A nanobody against a bacterial KilA-N domain protein

An arginine on a strand of the target offered a hydrogen bond through which a binder's backbone could dock, beside a hydrophobic patch fringed with glutamates. The target was a bacterial KilA-N DNA-binding domain-containing protein, and the binder was a 125-residue nanobody, numbered sequentially along its chain. All structures and effects described here were computed, and none was measured.

Target sequence: MDIQAIQQIIFYVRGQRVILDFHLAELYEVETKILKQAVRRNIERFPDDFMFELTKDEINSLIHNIRSQSVIFNWPSITYTPFAFTEQGVAMLSSVLRSERAIKVNI

Starting nanobody: QVQLVESGGGVVQTGDSLMLSCTVSGHTERYNLTGWFRQTPRKQREFVAAISRTGGITIYGNSVKGRFTVSRDNAKNMVYLRMNSLKPEDTAVYFCAVGDVGGLFNPDPNAYGYWGQGTQVTVSS

The predicted pose of the binder on its target:
């Protein structure tokens, strides 16, 4: 396993490996807004060790650490604070998005 | 049922380029990633690269970053691995596989669900 390959979209925040909502939205082929709304509708399934919202300080620290390593990273131009998902949170998100899509198709 | 078929392997010289292809067919809607792995006879399968279904996210193993490029053409159901500046150490059987988003946290072969048969790449010194 190549740890550097993982780090291309995985960050460490609060001592946990996380993927951010905009990358997950791309992977699931949904708009980030739709992904976040699905999480909010099912918030009871996302305890703090599954998903948490980044603070502005955490966002600034991530951007600073990327730039200090002389790596150009295209942080999306967004005005919201991202949701961060741990591995358990991603597993739950997959389940939530799958069941909401199944309900929509049946209508 | 997902079927994957690799092609494009062969024998090349050090410094050459080669492009591998993976035809991906069947019920792929559960899988968000297509990955490339490689294996030599005495080592475990090594992660090489992965691409999201849309092509918007690409990930590379450290040993191939800067030399290899993964891409896809969804109209043809094809995923490609362009290998530049090949070295004898790149000699291996190359496999494509599909996996879900969980495979990003663990680019372990066990996180991928369906595999192709593999195609041999041999790089002569």
């Amino acid at each position: 396993m190549d740890i550097q390959a993982i780090q291309q979209i995985i960050f460490y925040v609060r001592g946990q490996r996380v993927i951010l909502d905009f990358h997950l939205a791309e992977l699931y082929e949904v708009e980030t807004k739709i992904l976040k709304q699905a999480v909010r509708r099912n918030i009871e399934r996302f305890p703090d060790d599954f998903m948490f919202e980044l603070t502005k300080d955490e966002i600034n620290s991530l951007i600073h650490n990327i730039r200090s390593q002389s790596v150009i990273f295209n942080w999306p131009s967004i005005t919201y604070t991202p949701f961060a998902f741990t591995e358990q949170g991603v597993a739950m998100l997959s389940s939530v998005l799958r069941s909401e899509r199944a309900i929509k198709v049946n209508i | 049922q997902v079927q994957l078929v690799e092609s494009g392997g062969g024998v090349v010289q050090t410094g050459d380029s080669l492009m591998l292809s993976c035809t991906v067919s069947g019920h792929t809607e559960r899988y968000n990633l297509t990955g490339w792995f490689r294996q030599t006879p005495r080592k475990q399968r090594e992660f090489v690269a992965a691409i999201s279904r849309t092509g918007g996210i690409t990930i590379y193993g450290n040993s191939v970053k800067g030399r290899f490029t993964v891409s896809r053409d969804n109209a043809k159901n094809m995923v490609y691995l362009r290998m530049n500046s090949l070295k004898p150490e790149d000699t291996a059987v190359y496999f494509c596989a599909v996996g879900d988003v969980g495979g990003l946290f663990n680019p372990d072969p066990n996180a991928y669900g369906y595999w192709g048969q593999g195609t041999q790449v041999t790089v002569s010194s």

Initially, the binder's CDR1 and CDR2 met the target helix bearing E26 and L27 and the loop residue E29. CDR3 reached the target strand from R17 to I19 and the helix bearing E87 and V90. Each candidate carried replacements in the binder and was compared with the parent, the best design so far.

G56V+P107V was predicted to bind about as tightly as the parent, which stayed. In CDR2, valine traded the glycine's backbone hydrogen bond to target E26 for packing against the same residue, perhaps an even exchange. Position 107 in CDR3 had no lasting contact either way.

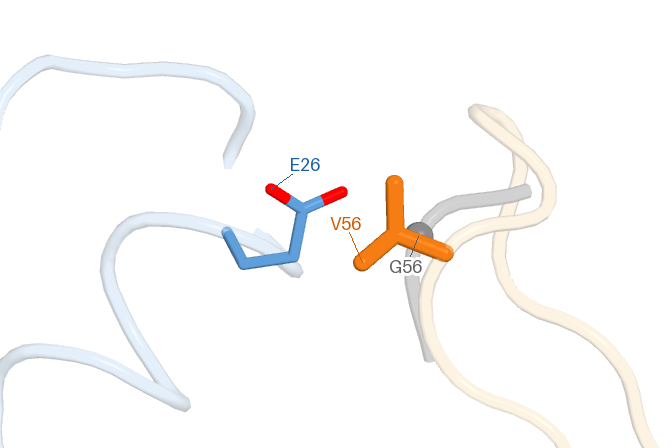
G56V beside target E26, with the old side chain gray, the new one orange and target residues blue. The close-ups each come from a single predicted structure, whose polar contacts are dashed; the text follows the consensus of the predictions, so the two can differ.

R30G+G103A gave a predicted gain in affinity and became the parent. R30 in CDR1 had lain near target R98, so glycine plausibly relieved repulsion between positive charges. Position 103 in CDR3 made no steady contact before or after, while binder T58 gained a backbone hydrogen bond to target Q7. Neither replacement was tried alone.

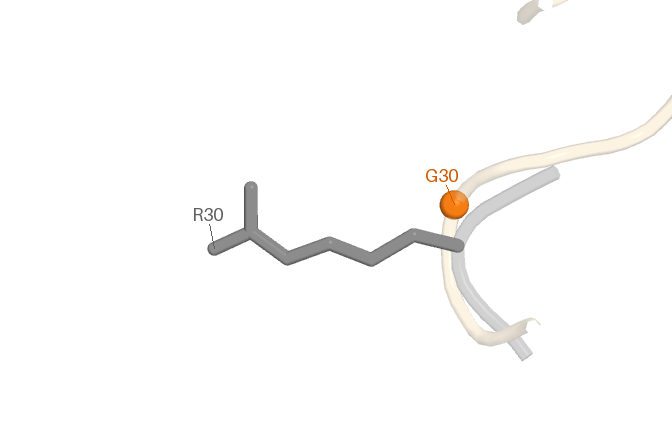
R30G, with no target residue near enough to draw.

L104P came out level with the parent in predicted binding and was not kept. This CDR3 leucine had rested on target I19 and L27. Proline met target I9 instead, and binder L33 picked up L27, which may have compensated.

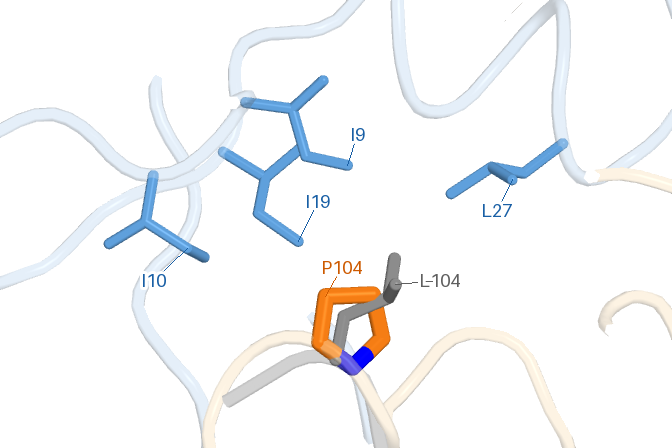
L104P with target I9, I10, I19 and L27.

R53K+F105V was expected to bind far more loosely and was dropped. In CDR2, lysine only grazed target E29, where arginine had formed a salt bridge. In CDR3, valine kept the backbone hydrogen bond to target R17 but lost the ring's contacts with I10, V18, T86 and V90, probably leaving that surface underfilled. Binder T58 also lost its bond to target Q7.

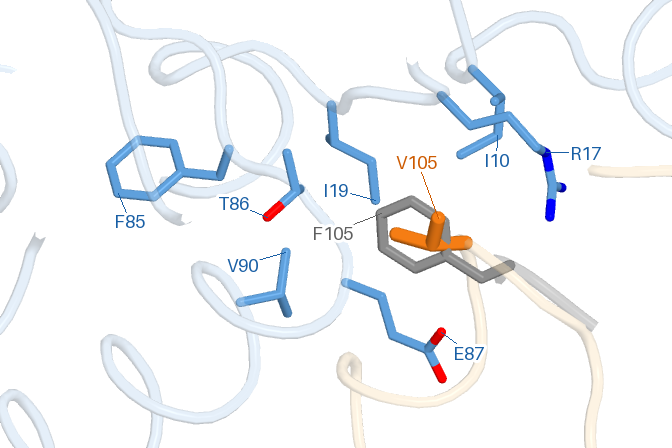
F105V with target I10, R17, I19, E87 and V90.

Taken alone, N32G was predicted to weaken binding and was discarded. The CDR1 asparagine had hydrogen-bonded to the backbone of target L27. Glycine held no contact, and the pose shifted, suggesting that a side chain here helped seat the binder. A new bond from binder N106 to target R17 did not make up for it.

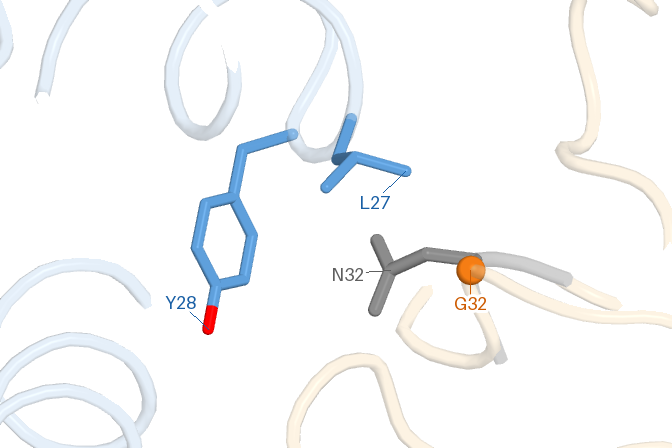
N32G with target L27 and Y28.

F105Y+N106T left predicted affinity about unchanged, and the parent stayed. Tyrosine preserved the phenylalanine's contacts and added hydrogen bonds to the backbone of target F85 and T86. Next door in CDR3, threonine lost the asparagine's bond to target E87 and just brushed R17. Gain and loss may have cancelled.

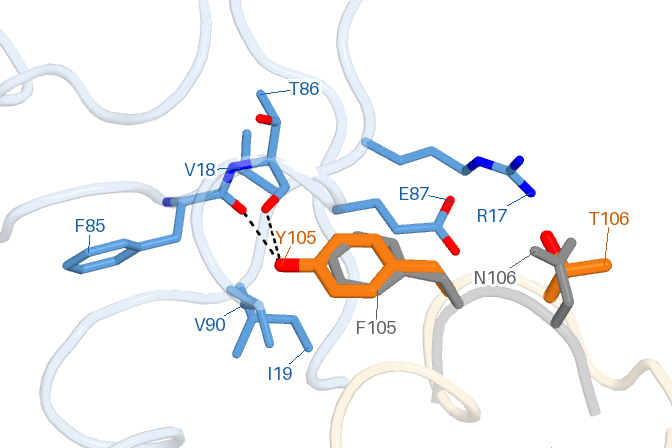
F105Y+N106T with target R17, I19, F85, T86 and E87.

G56Q+V101M fell behind the parent in modelled binding and was set aside. G56, whose backbone now bonded to target Q7, gave way to a glutamine that bonded to E26 and leaned on F73. In CDR3, methionine covered target L27, Y28 and V90, as valine had. The pose moved, with binder I57 reaching target F73 and binder T58 losing Q7, so the longer side chains may have displaced the loops.

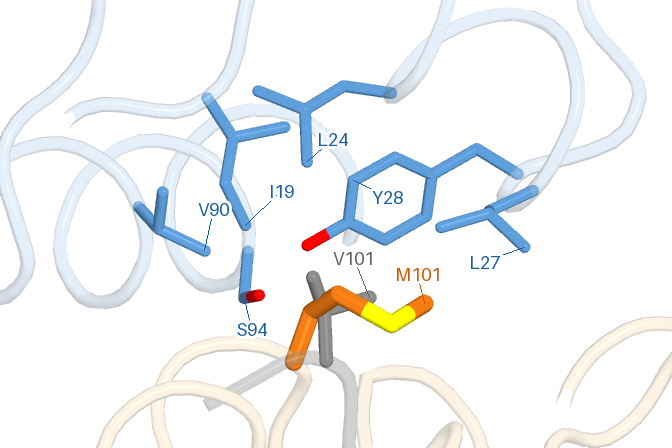
V101M with target L27, Y28 and V90.

N32Q+D100T was predicted to bind more tightly and became the parent. Glutamine exchanged the hydrogen bond to target L27 for packing on L27 and Y28, while binder L104 let go of L27. Position 100 in CDR3 made no steady contact either way. The longer amide may have fitted better, or removing a negative charge near acidic target residues may have helped.

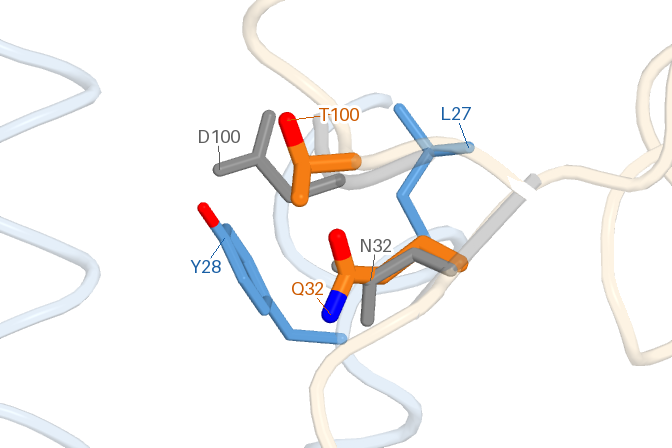
N32Q+D100T with target L27 and Y28.

R53I+P107Q was predicted to match the parent and was not adopted. Isoleucine still lay against target E29 without the salt bridge, and position 107 remained out of contact. New hydrogen bonds from binder G56 to target Q7 and binder N106 to target R17 may have offset the lost charge pair.

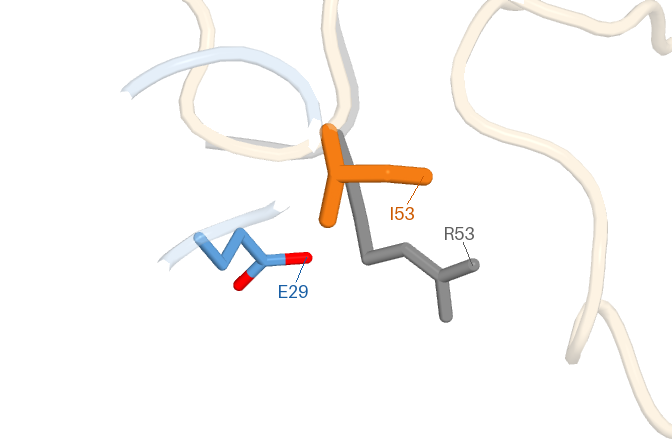
R53I with target E29.

S52R brought a large predicted loss of affinity and was dropped. The CDR2 serine had only skimmed target L27, and with arginine no reliable placement of the binder emerged. A long, charged side chain probably had no room against the helix, despite the glutamates nearby.

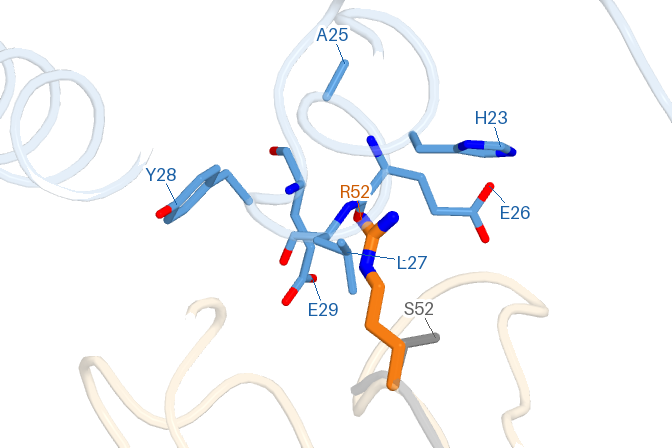
S52R laid onto the parent's pose, with target H23, E26, L27, Y28 and E29.

G102L came out ahead in predicted binding and became the parent. This CDR3 glycine had scarcely reached target E87 and V90, whereas leucine settled on V90 and A91. As a lone replacement it earned the credit, likely by burying hydrophobic helix surface.

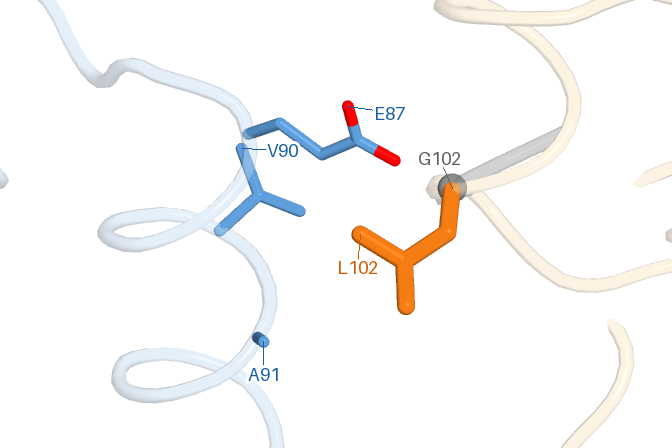
G102L with target E87, V90 and A91.

T58N+L102W was expected to bind much more weakly and was discarded. In CDR2, asparagine lost the backbone bond to target Q7 and only brushed Q8. Tryptophan left target V90 and A91 for E87, perhaps too bulky for the leucine's niche. Binder L104 gained contact with target I9, but both replaced positions had lost their earlier hold.

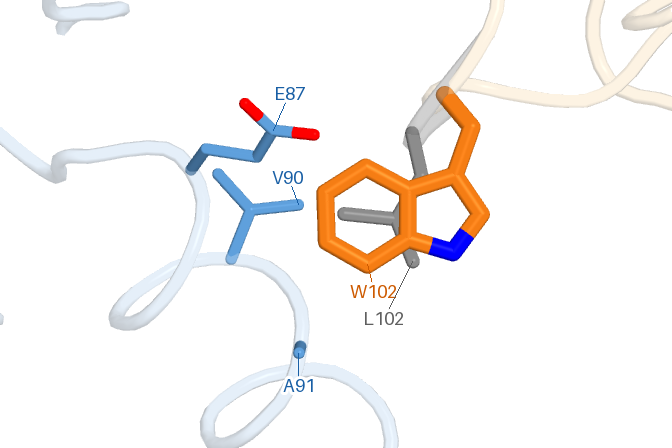
L102W with target E87, V90 and A91.

A103V+P109A was predicted to bind about as well as the parent, which stayed. Neither CDR3 position held a steady contact before or after, consistent with the lack of effect.

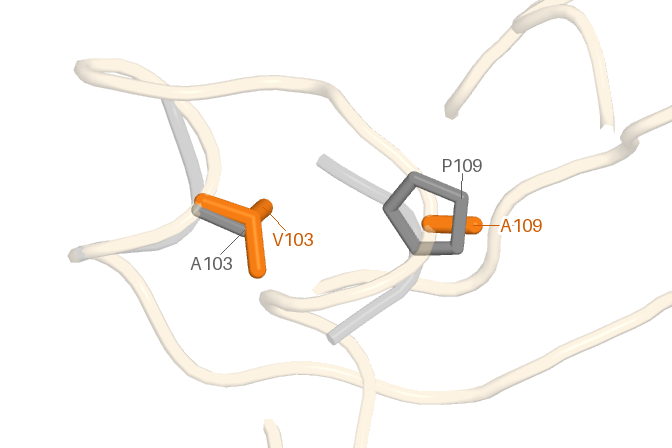
A103V+P109A, with no target residue within drawing range.

L104F lowered predicted affinity and was not kept. Leucine had rested on target I19, while phenylalanine lay against I9, I10 and L27. The contacts did not explain the loss, since proline had also left I19 without penalty in an earlier parent. The ring's bulk may have been the difficulty.

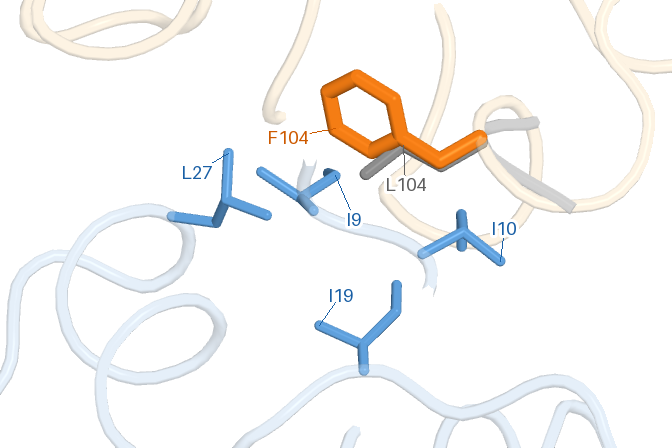
L104F with target I9, I10, I19 and L27.

S52K+F105I fell far behind in modelled binding and was dropped. No trustworthy pose was found, so new contacts could not be read. Lysine put another long cation in the serine's spot by target L27, and isoleucine removed the ring spanning the target's strand and helix. Either could have been responsible.

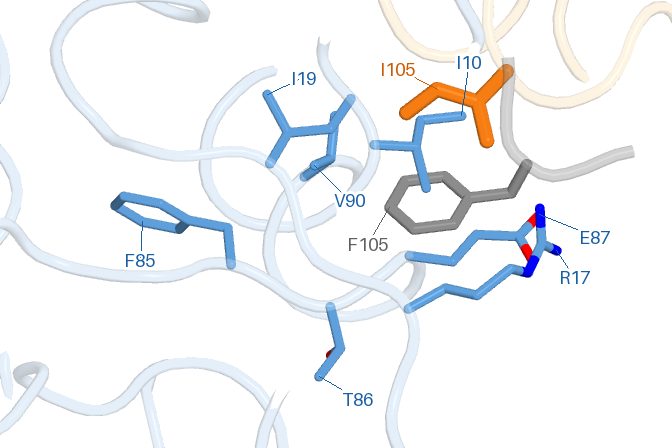
F105I with target I10, R17, I19, E87 and V90.

D108G+N110S was predicted to be on par with the parent, which stayed. Both CDR3 positions lacked lasting target contact in either form, so trimming them apparently mattered little.

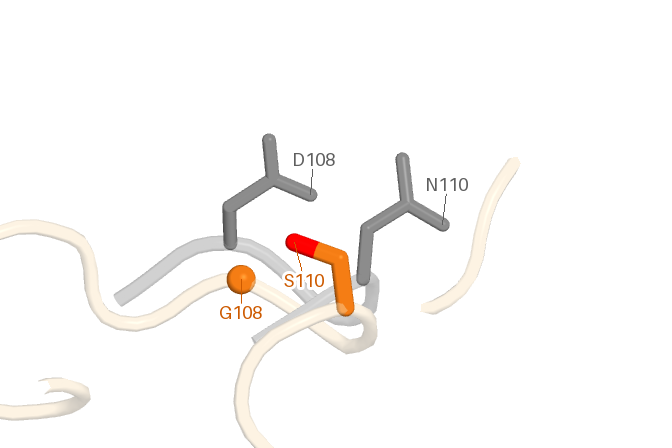
D108G+N110S, with no target residue close enough to show.

The best design carried R30G+N32Q+D100T+G102L+G103A. It was predicted to bind far better than the start, with a confidently modelled interface in which binder framework residues Y60, G66, F68 and T69 also met target Q4.

Final nanobody: QVQLVESGGGVVQTGDSLMLSCTVSGHTEGYQLTGWFRQTPRKQREFVAAISRTGGITIYGNSVKGRFTVSRDNAKNMVYLRMNSLKPEDTAVYFCAVGTVLALFNPDPNAYGYWGQGTQVTVSS

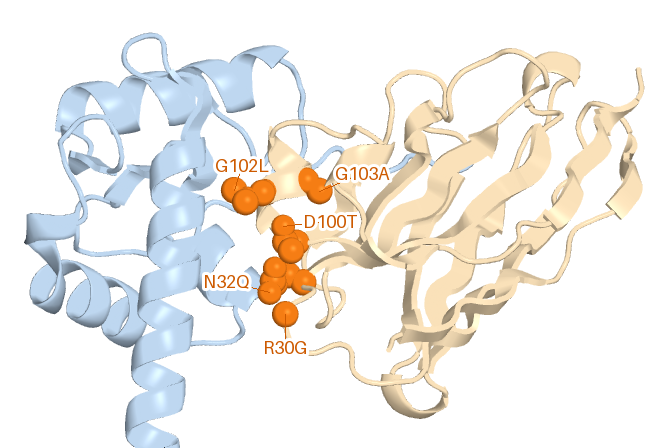
The final complex, with the target pale blue, the binder pale orange and side chains differing from the start as orange spheres.

The predictions favored hydrophobic coverage of this target, held in place by hydrogen bonds. In CDR3, that meant an aromatic ring at 105 over target I10, R17 to I19, E87 and V90, with a backbone bond to R17. It also meant valine at 101 on target L27, Y28 and V90, and leucine at 102 on V90 and A91. In CDR1, a side chain at 32 reaching target L27 or Y28 was preferred. CDR2 kept a small residue at 52, T54 bonded to target E26, I57 against the helix and T58 bonded to target Q7. The salt bridge from binder R53 to target E29 appeared replaceable.

The predictions disfavored arginine at binder position 52, glycine at 32 and phenylalanine at 104. Lysine at 52, tryptophan at 102, valine or isoleucine at 105 and a positive charge at 30 also looked worth avoiding, though that evidence came only from paired replacements. Positions 103 and 107 to 110 had no steady hold on the target and seemed tolerant of change.